# Fitting a nanobody to a glyoxalase-like domain

The surface covered by this nanobody is a patchwork of strands and loops on a glyoxalase-like domain protein from Planctomycetota. It takes in both ends of the target chain and mixes nonpolar side chains, including methionine, phenylalanine, proline and valine, with acidic and basic ones.

Target sequence: MKLHHIGVPVKEKMPDMMNFEPIKCWATDPETTPGRVEYLFFEPGSPITEPVTSVPHLAYRVDNFQEAIQGKQCVVGPMEVVPGLWIGFFWEDGNLIEYHEVPKA

Starting nanobody: QVQLVESGGGLVQAGGSLRLSCAASGSISDFYLMGWYRQAPGKQREVVATSIIDTYKNYADSVKGRFTISRDNDKNTVDLQMNNLKPEDTADYYCRAERRVGGDYYEDYWGQGTQVTVSS

Every structure here is a computed model of the complex, and every outcome is a prediction drawn from such models, not a measurement. Residues are numbered sequentially along each chain, without an antibody numbering scheme. Each design is made from, and compared with, the parent sequence, meaning the best one so far.

## 1. Glu98→Asp and Asp108→Ile

Making Glu98→Asp and Asp108→Ile in CDR3, the binder's third antigen-binding loop, gives a design that ranks lower than the starting sequence. One substitution shortens an acidic side chain, and the other replaces an acid with a branched hydrocarbon. Neither sequence is placed reliably on the target, so contacts cannot explain the drop.

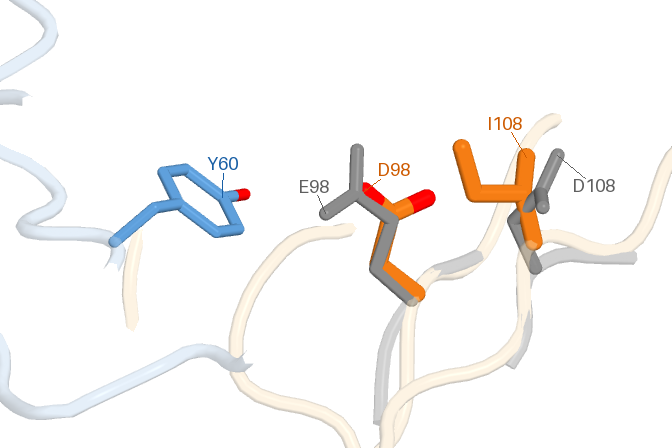
Glu98→Asp and Asp108→Ile near target Tyr60, with the old binder laid onto the new pose, old side chains in gray, new ones in orange and the target in blue. Throughout, dashed lines are the polar contacts of just the one model drawn; the text counts only contacts that most of the models share.

## 2. Gly103→Ser and Tyr106→Trp

Together, Gly103→Ser and Tyr106→Trp are predicted to weaken binding. Serine restricts the CDR3 backbone more than glycine does, and tryptophan brings a larger ring system than tyrosine. The binding geometry remains uncertain, and the two effects cannot be separated.

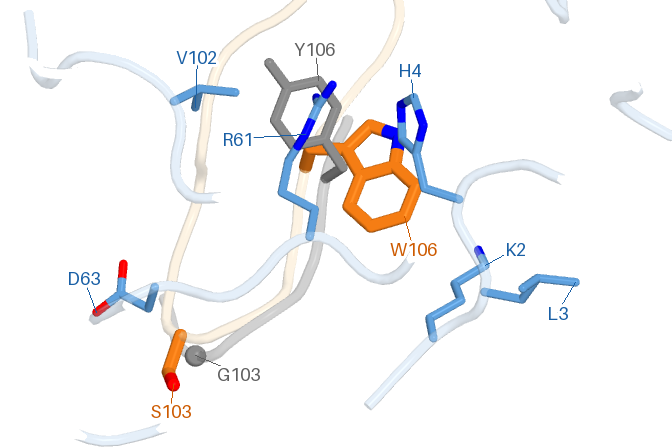
Gly103→Ser and Tyr106→Trp with target Lys2, His4, Arg61, Asp63 and Val102.

## 3. Asp104→Asn and Tyr105→Trp

The neighboring CDR3 substitutions Asp104→Asn and Tyr105→Trp are expected to reduce affinity. Asparagine keeps roughly the shape of aspartate without its charge, while tryptophan adds aromatic bulk. There is no dependable model of the complex to show why this fares worse.

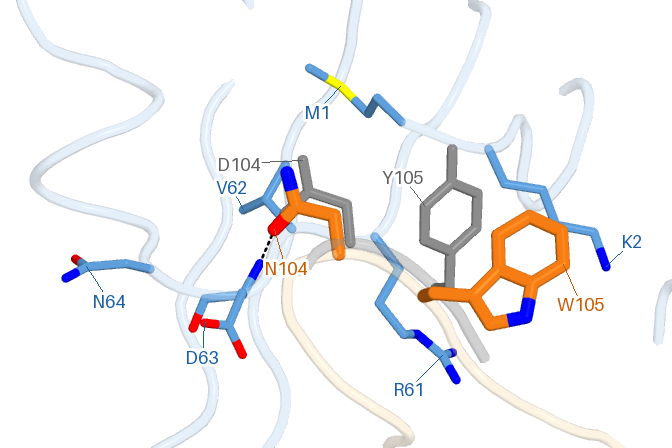
Asp104→Asn and Tyr105→Trp beside target Met1, Lys2 and Arg61 through Asn64.

## 4. Asp104→Met

Asp104→Met ranks lower than the parent sequence. A short acid in CDR3 becomes a long, flexible, nonpolar side chain, but the nanobody still finds no well-defined position on the target.

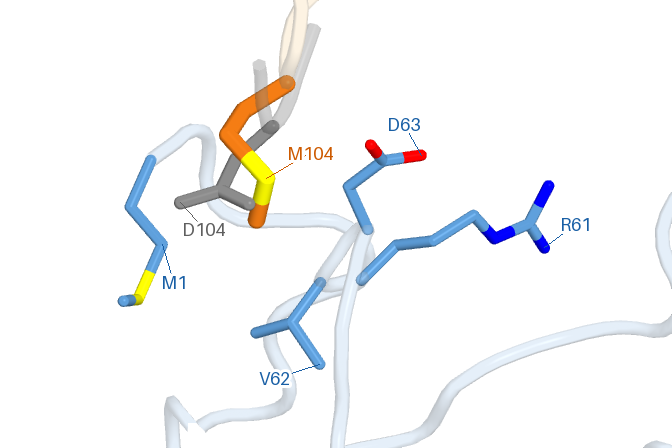
Asp104→Met with target Met1, Arg61, Val62 and Asp63.

## 5. Glu98→Asp

On its own, Glu98→Asp is predicted to weaken binding. The charge is preserved and the side chain loses one methylene group, which suggests that reach matters at this CDR3 position. With the placement unresolved, no particular contact can be blamed.

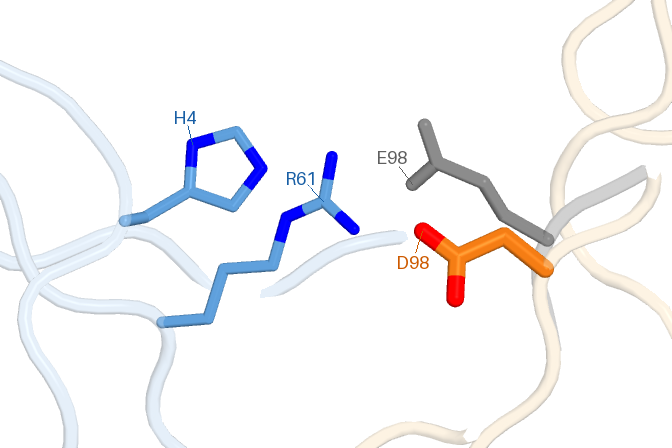
Glu98→Asp near target His4 and Arg61.

## 6. Tyr32→Met and Arg100→Leu

Combining Tyr32→Met in CDR1 with Arg100→Leu in CDR3 lowers the ranking. An aromatic ring and a positive charge give way to nonpolar chains, at the cost of hydrogen-bonding groups. The models are too uncertain to say which loss matters.

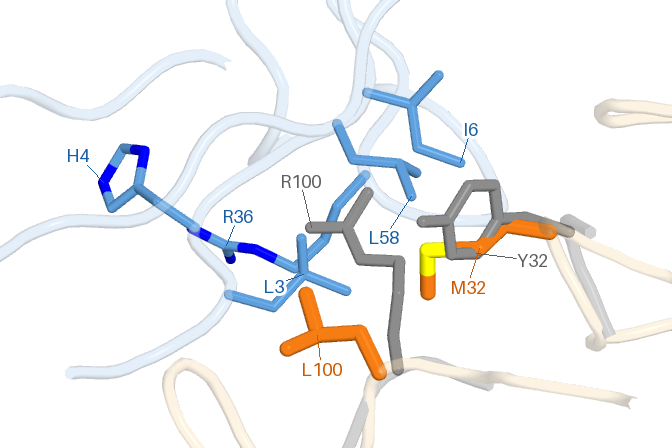
Tyr32→Met and Arg100→Leu with target Leu3, His4, Ile6, Arg36 and Leu58, the old binder laid onto the new pose.

## 7. Arg100→Tyr

Reduced affinity is expected from Arg100→Tyr. This CDR3 side chain stays large but becomes neutral and more rigid. Once again, there is no trustworthy interface from which to read a cause.

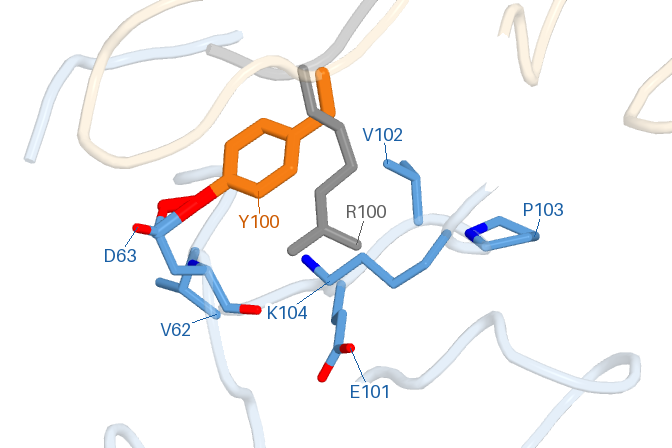
Arg100→Tyr alongside target Val62, Asp63 and Glu101 through Lys104.

## 8. Asp30→Ala

Asp30→Ala leaves the ranking about the same. Removing this CDR1 carboxylate seems to matter little, and it does not settle where the nanobody sits. The starting nanobody remains the parent sequence.

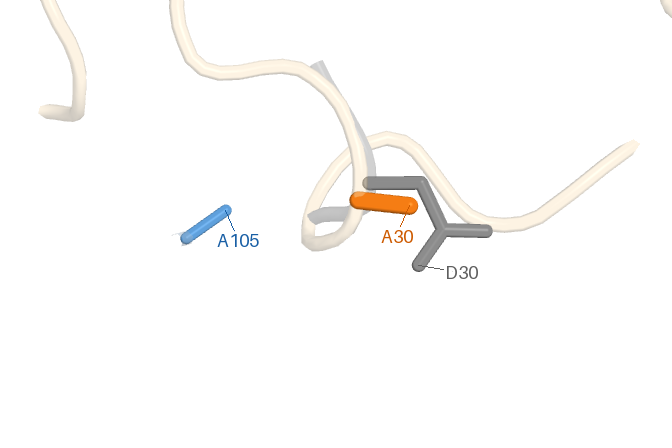
Asp30→Ala near target Ala105.

## 9. Ile53→Leu

With Ile53→Leu in CDR2, the design ranks far higher and becomes the parent sequence. The complex now has a well-defined pose, in which binder Leu53 rests against Pro103 and Ala105 at the target's C-terminus.

Leucine and isoleucine have the same atoms, but leucine branches one carbon farther from the backbone. That shape may fit better against these small nonpolar residues. This is an inference, since there is no reliable view of Ile53 for comparison.

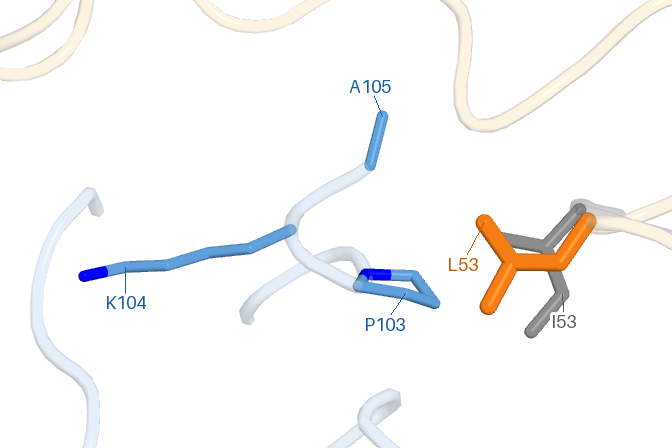
Ile53→Leu with target Pro103, Lys104 and Ala105.

## 10. Asp54→Pro

Asp54→Pro, next door in CDR2, is predicted to weaken binding and is not kept. The aspartate has no consistent partner on the target. The proline lies against target Met18, Thr28 and Asp29, but the nanobody adopts a different pose, so these are not simply additions to the old interface. Proline constrains the backbone and may reshape the loop that presents binder Leu53.

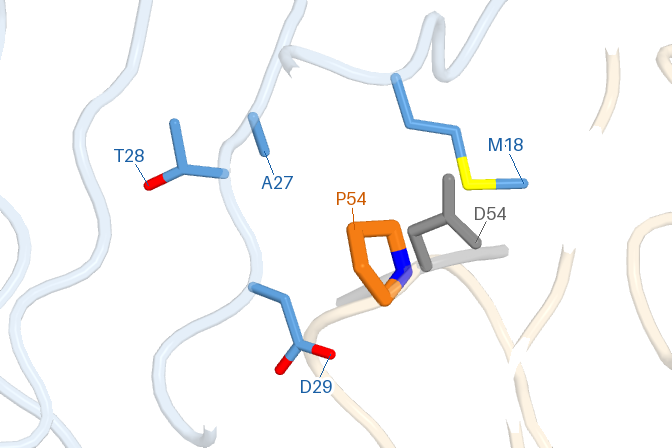
Asp54→Pro with target Met18, Ala27, Thr28 and Asp29, the old binder laid onto the new pose.

## 11. Tyr105→Leu

Predicted binding is essentially unchanged by Tyr105→Leu, and the parent sequence keeps its tyrosine. Neither side chain engages the target steadily in these models, which may explain the tolerance. Nearby in CDR3, binder Asp104 trades a hydrogen bond to the backbone of target Asp63 for one to the backbone of target Met1.

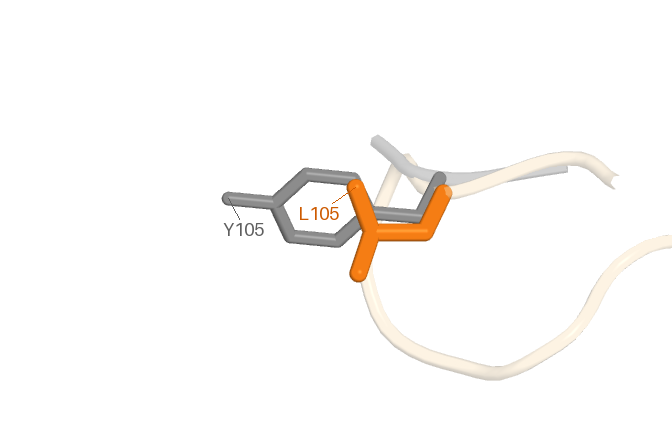
Tyr105→Leu, with no target residue close enough to be drawn.

## 12. Asp108→Thr

Asp108→Thr in CDR3 is expected to enhance affinity and is carried forward. Binder Asp108 sits close to target Glu31, bringing two negative charges together, whereas the neutral threonine makes no lasting target contact.

Relief of that repulsion is a plausible reason, though an incomplete one. Binder Glu98 now comes near the same target glutamate, and binder Arg45 loses its hydrogen bond to that residue's backbone.

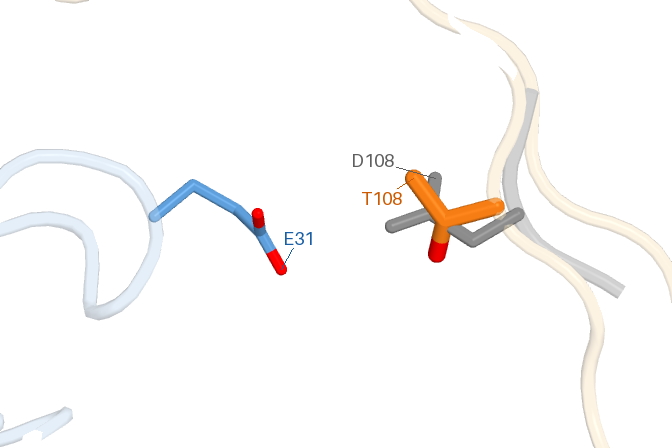
Asp108→Thr beside target Glu31.

## 13. Arg100→Thr and Tyr106→Trp

The CDR3 pair Arg100→Thr and Tyr106→Trp ranks higher, and both enter the parent sequence. Binder Arg100 is heavily engaged beforehand, with salt bridges to target Asp63 and Glu101 and hydrogen bonds to the backbones of target Asp63 and Val102. It also lies against the like-charged target Lys104. Threonine gives all this up and only grazes target Val102.

Binder Tyr106 leans on target Arg61 and Val102 and hydrogen-bonds to the backbone of target Val62. Tryptophan keeps the Arg61 contact and exchanges the others for target Lys2 and His4. Elsewhere, binder Asp104 settles against target Val62 but loses its hydrogen bond to the Asp63 backbone, while binder Tyr32 and Trp110 lose contact with target Pro103 and Glu31, respectively.

The broad indole ring may suit this basic patch, and removing arginine may ease repulsion. Neither substitution can take the credit alone. Tyr106→Trp also appears in the lower-ranking design 2, with a different partner substitution and parent sequence.

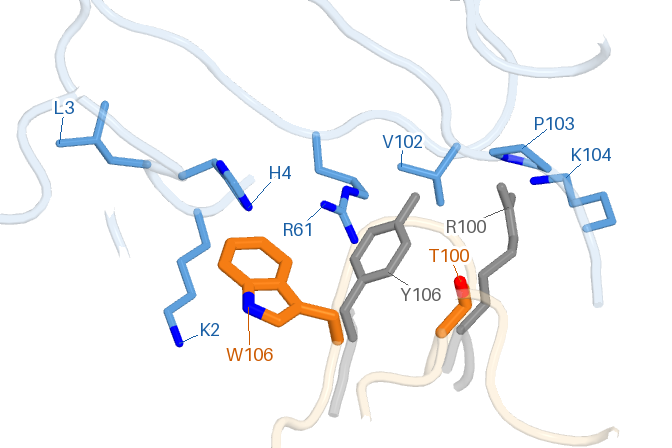
Arg100→Thr and Tyr106→Trp among target Lys2, His4, Arg61, Val102 and Lys104.

## 14. Asp30→Ser

Asp30→Ser ranks level with the parent sequence and is not adopted. Both side chains merely brush target Ala105. Taken with the alanine in design 8, this suggests that the position lies at the rim of the interface, where its charge counts for little.

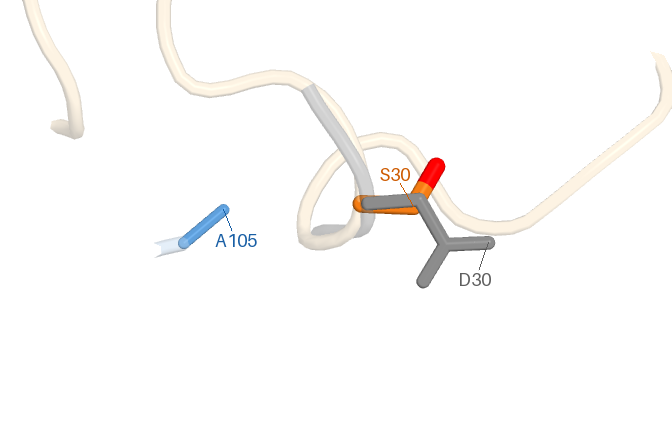
Asp30→Ser next to target Ala105.

## 15. Phe31→Trp and Gly103→Ser

Weaker binding is predicted for Phe31→Trp in CDR1 with Gly103→Ser in CDR3, so both are dropped. The tryptophan loses the phenylalanine's faint contact with target Ala105. Where binder Gly103 only skims target Val62 and Asp63, serine forms a backbone-to-backbone hydrogen bond with Asp63, but binder Asp104 comes away from Val62.

A new hydrogen bond does not guarantee a better design. Both designs containing Gly103→Ser rank lower, although neither tests it alone.

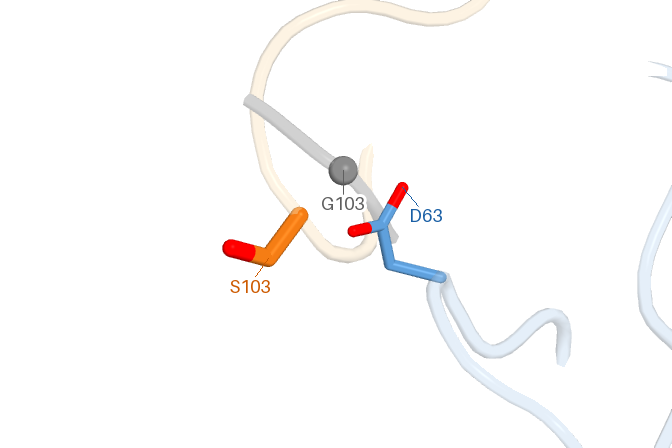
Gly103→Ser beside target Asp63.

## 16. Tyr56→Ile

Tyr56→Ile in CDR2 is expected to reduce affinity sharply, and the tyrosine stays. Its ring spans a hydrophobic patch made of target Phe20, Pro22 and Val82, of which isoleucine reaches only Val82. Binder Asn58 also loses its hydrogen bond to the backbone of target Asn19.

Binder Thr50 gains contact with target Met18, and binder Asp104 hydrogen-bonds to the backbone of target Met1, but these apparently do not compensate. Hydrophobicity alone seems insufficient here: the patch probably needs the length and flat face of a ring.

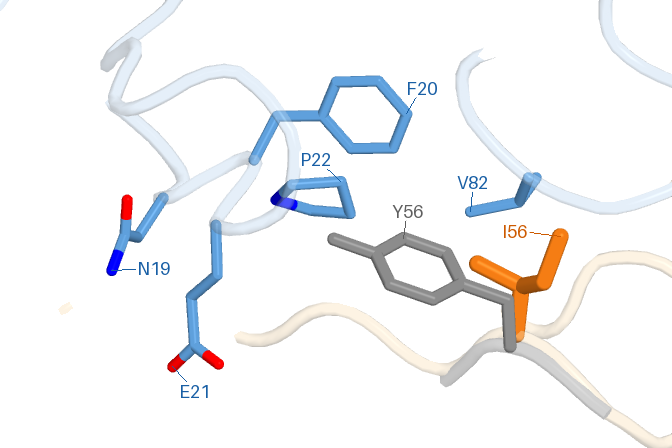
Tyr56→Ile with target Asn19, Phe20, Glu21, Pro22 and Val82.

## 17. Asp104→Gly and Trp106→Phe

Asp104→Gly with Trp106→Phe makes no appreciable difference to the ranking, so the parent sequence stands. Phenylalanine meets the same target residues as tryptophan, Lys2, His4 and Arg61, suggesting that a smaller ring can serve.

Glycine gives up the aspartate's packing against target Val62 and Asp63, but its backbone hydrogen-bonds to Asp63. The backbone of binder Gly103 also gains hydrogen bonds to target Asp63 and to the backbone of target Met1. These gains and losses may roughly cancel.

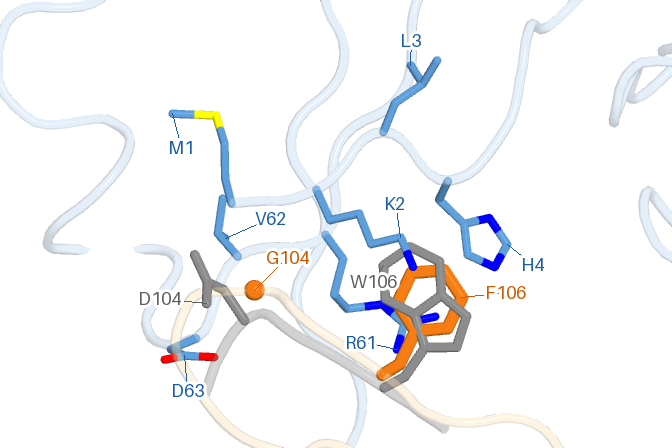
Asp104→Gly and Trp106→Phe with target Met1 through His4 and Arg61 through Asp63.

## 18. Leu53→Phe

Expected affinity holds about steady with Leu53→Phe, and leucine is retained. The ring preserves the contacts with target Pro103 and Ala105 and adds one with target Lys104. There appears to be room for a larger side chain at this CDR2 position, but little to gain from it.

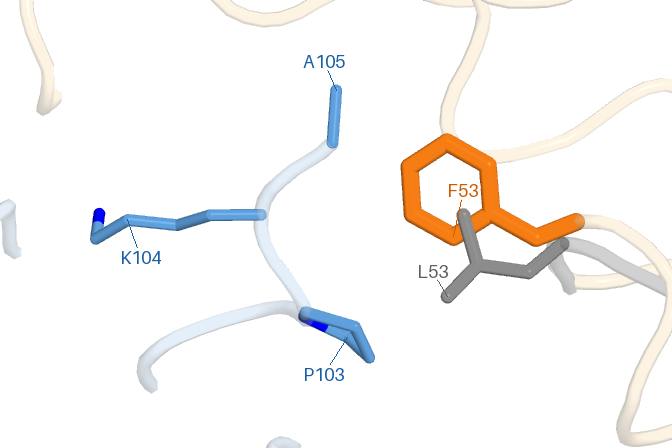
Leu53→Phe against target Pro103, Lys104 and Ala105.

## The final design

The best sequence overall is design 13, which carries Ile53→Leu, Arg100→Thr, Tyr106→Trp and Asp108→Thr. It ranks far higher than the starting nanobody, and its interface is predicted with confidence.

Final nanobody: QVQLVESGGGLVQAGGSLRLSCAASGSISDFYLMGWYRQAPGKQREVVATSILDTYKNYADSVKGRFTISRDNDKNTVDLQMNNLKPEDTADYYCRAERTVGGDYWETYWGQGTQVTVSS

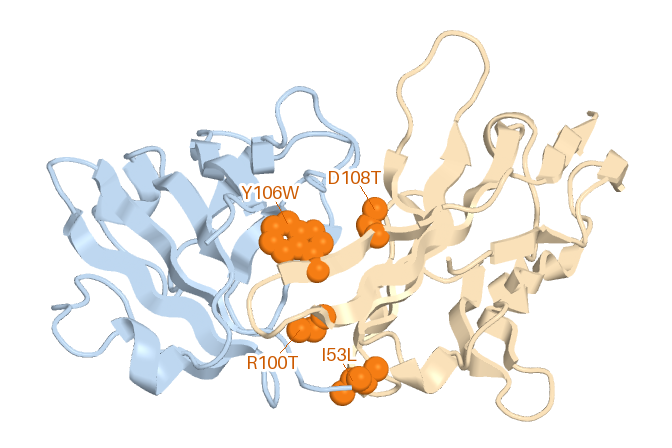
The whole final complex, with the target in pale blue, the binder in pale orange and the side chains that differ from the start as orange spheres.

## What this target wants from a binder

The predictions favor a CDR2 that covers two nonpolar patches. Binder Tyr56 lays its ring across target Phe20, Pro22 and Val82, while leucine or phenylalanine at binder position 53 meets target Pro103 and Ala105. Binder Ile52 adds to the Pro103 contact, and binder Asn58 touches target Met18 and hydrogen-bonds to the backbone of target Asn19.

Around the target's Lys2, His4 and Arg61, the models favor aromatic side chains, with tryptophan or possibly phenylalanine at binder position 106. Binder Tyr32 hydrogen-bonds to target Arg61, and binder Glu98 forms a salt bridge with it. Binder Tyr105 hydrogen-bonds to target Lys2 in the final model, although leucine is tolerated there in an earlier parent sequence.

Near target Glu31, the preferred arrangement is a salt bridge from binder Arg96 and a neutral threonine at binder position 108. The framework contributes too, through residues no design varies: binder Tyr37 hydrogen-bonds to target Asp29, binder Val47 rests on target Met18 and Asp29, and binder Asp61 pairs with target Lys13.

In the binder, the predictions argue against isoleucine at 53 or 56, proline at 54 and aspartate at 108. They also disfavor aspartate at 98, tyrosine at 100 and methionine at 104, though only in a background with an uncertain pose. Position 30 is permissive, while serine at 103 is suspect but never tested alone. Overall, they favor matching side-chain shape and charge to each patch over simply adding contacts.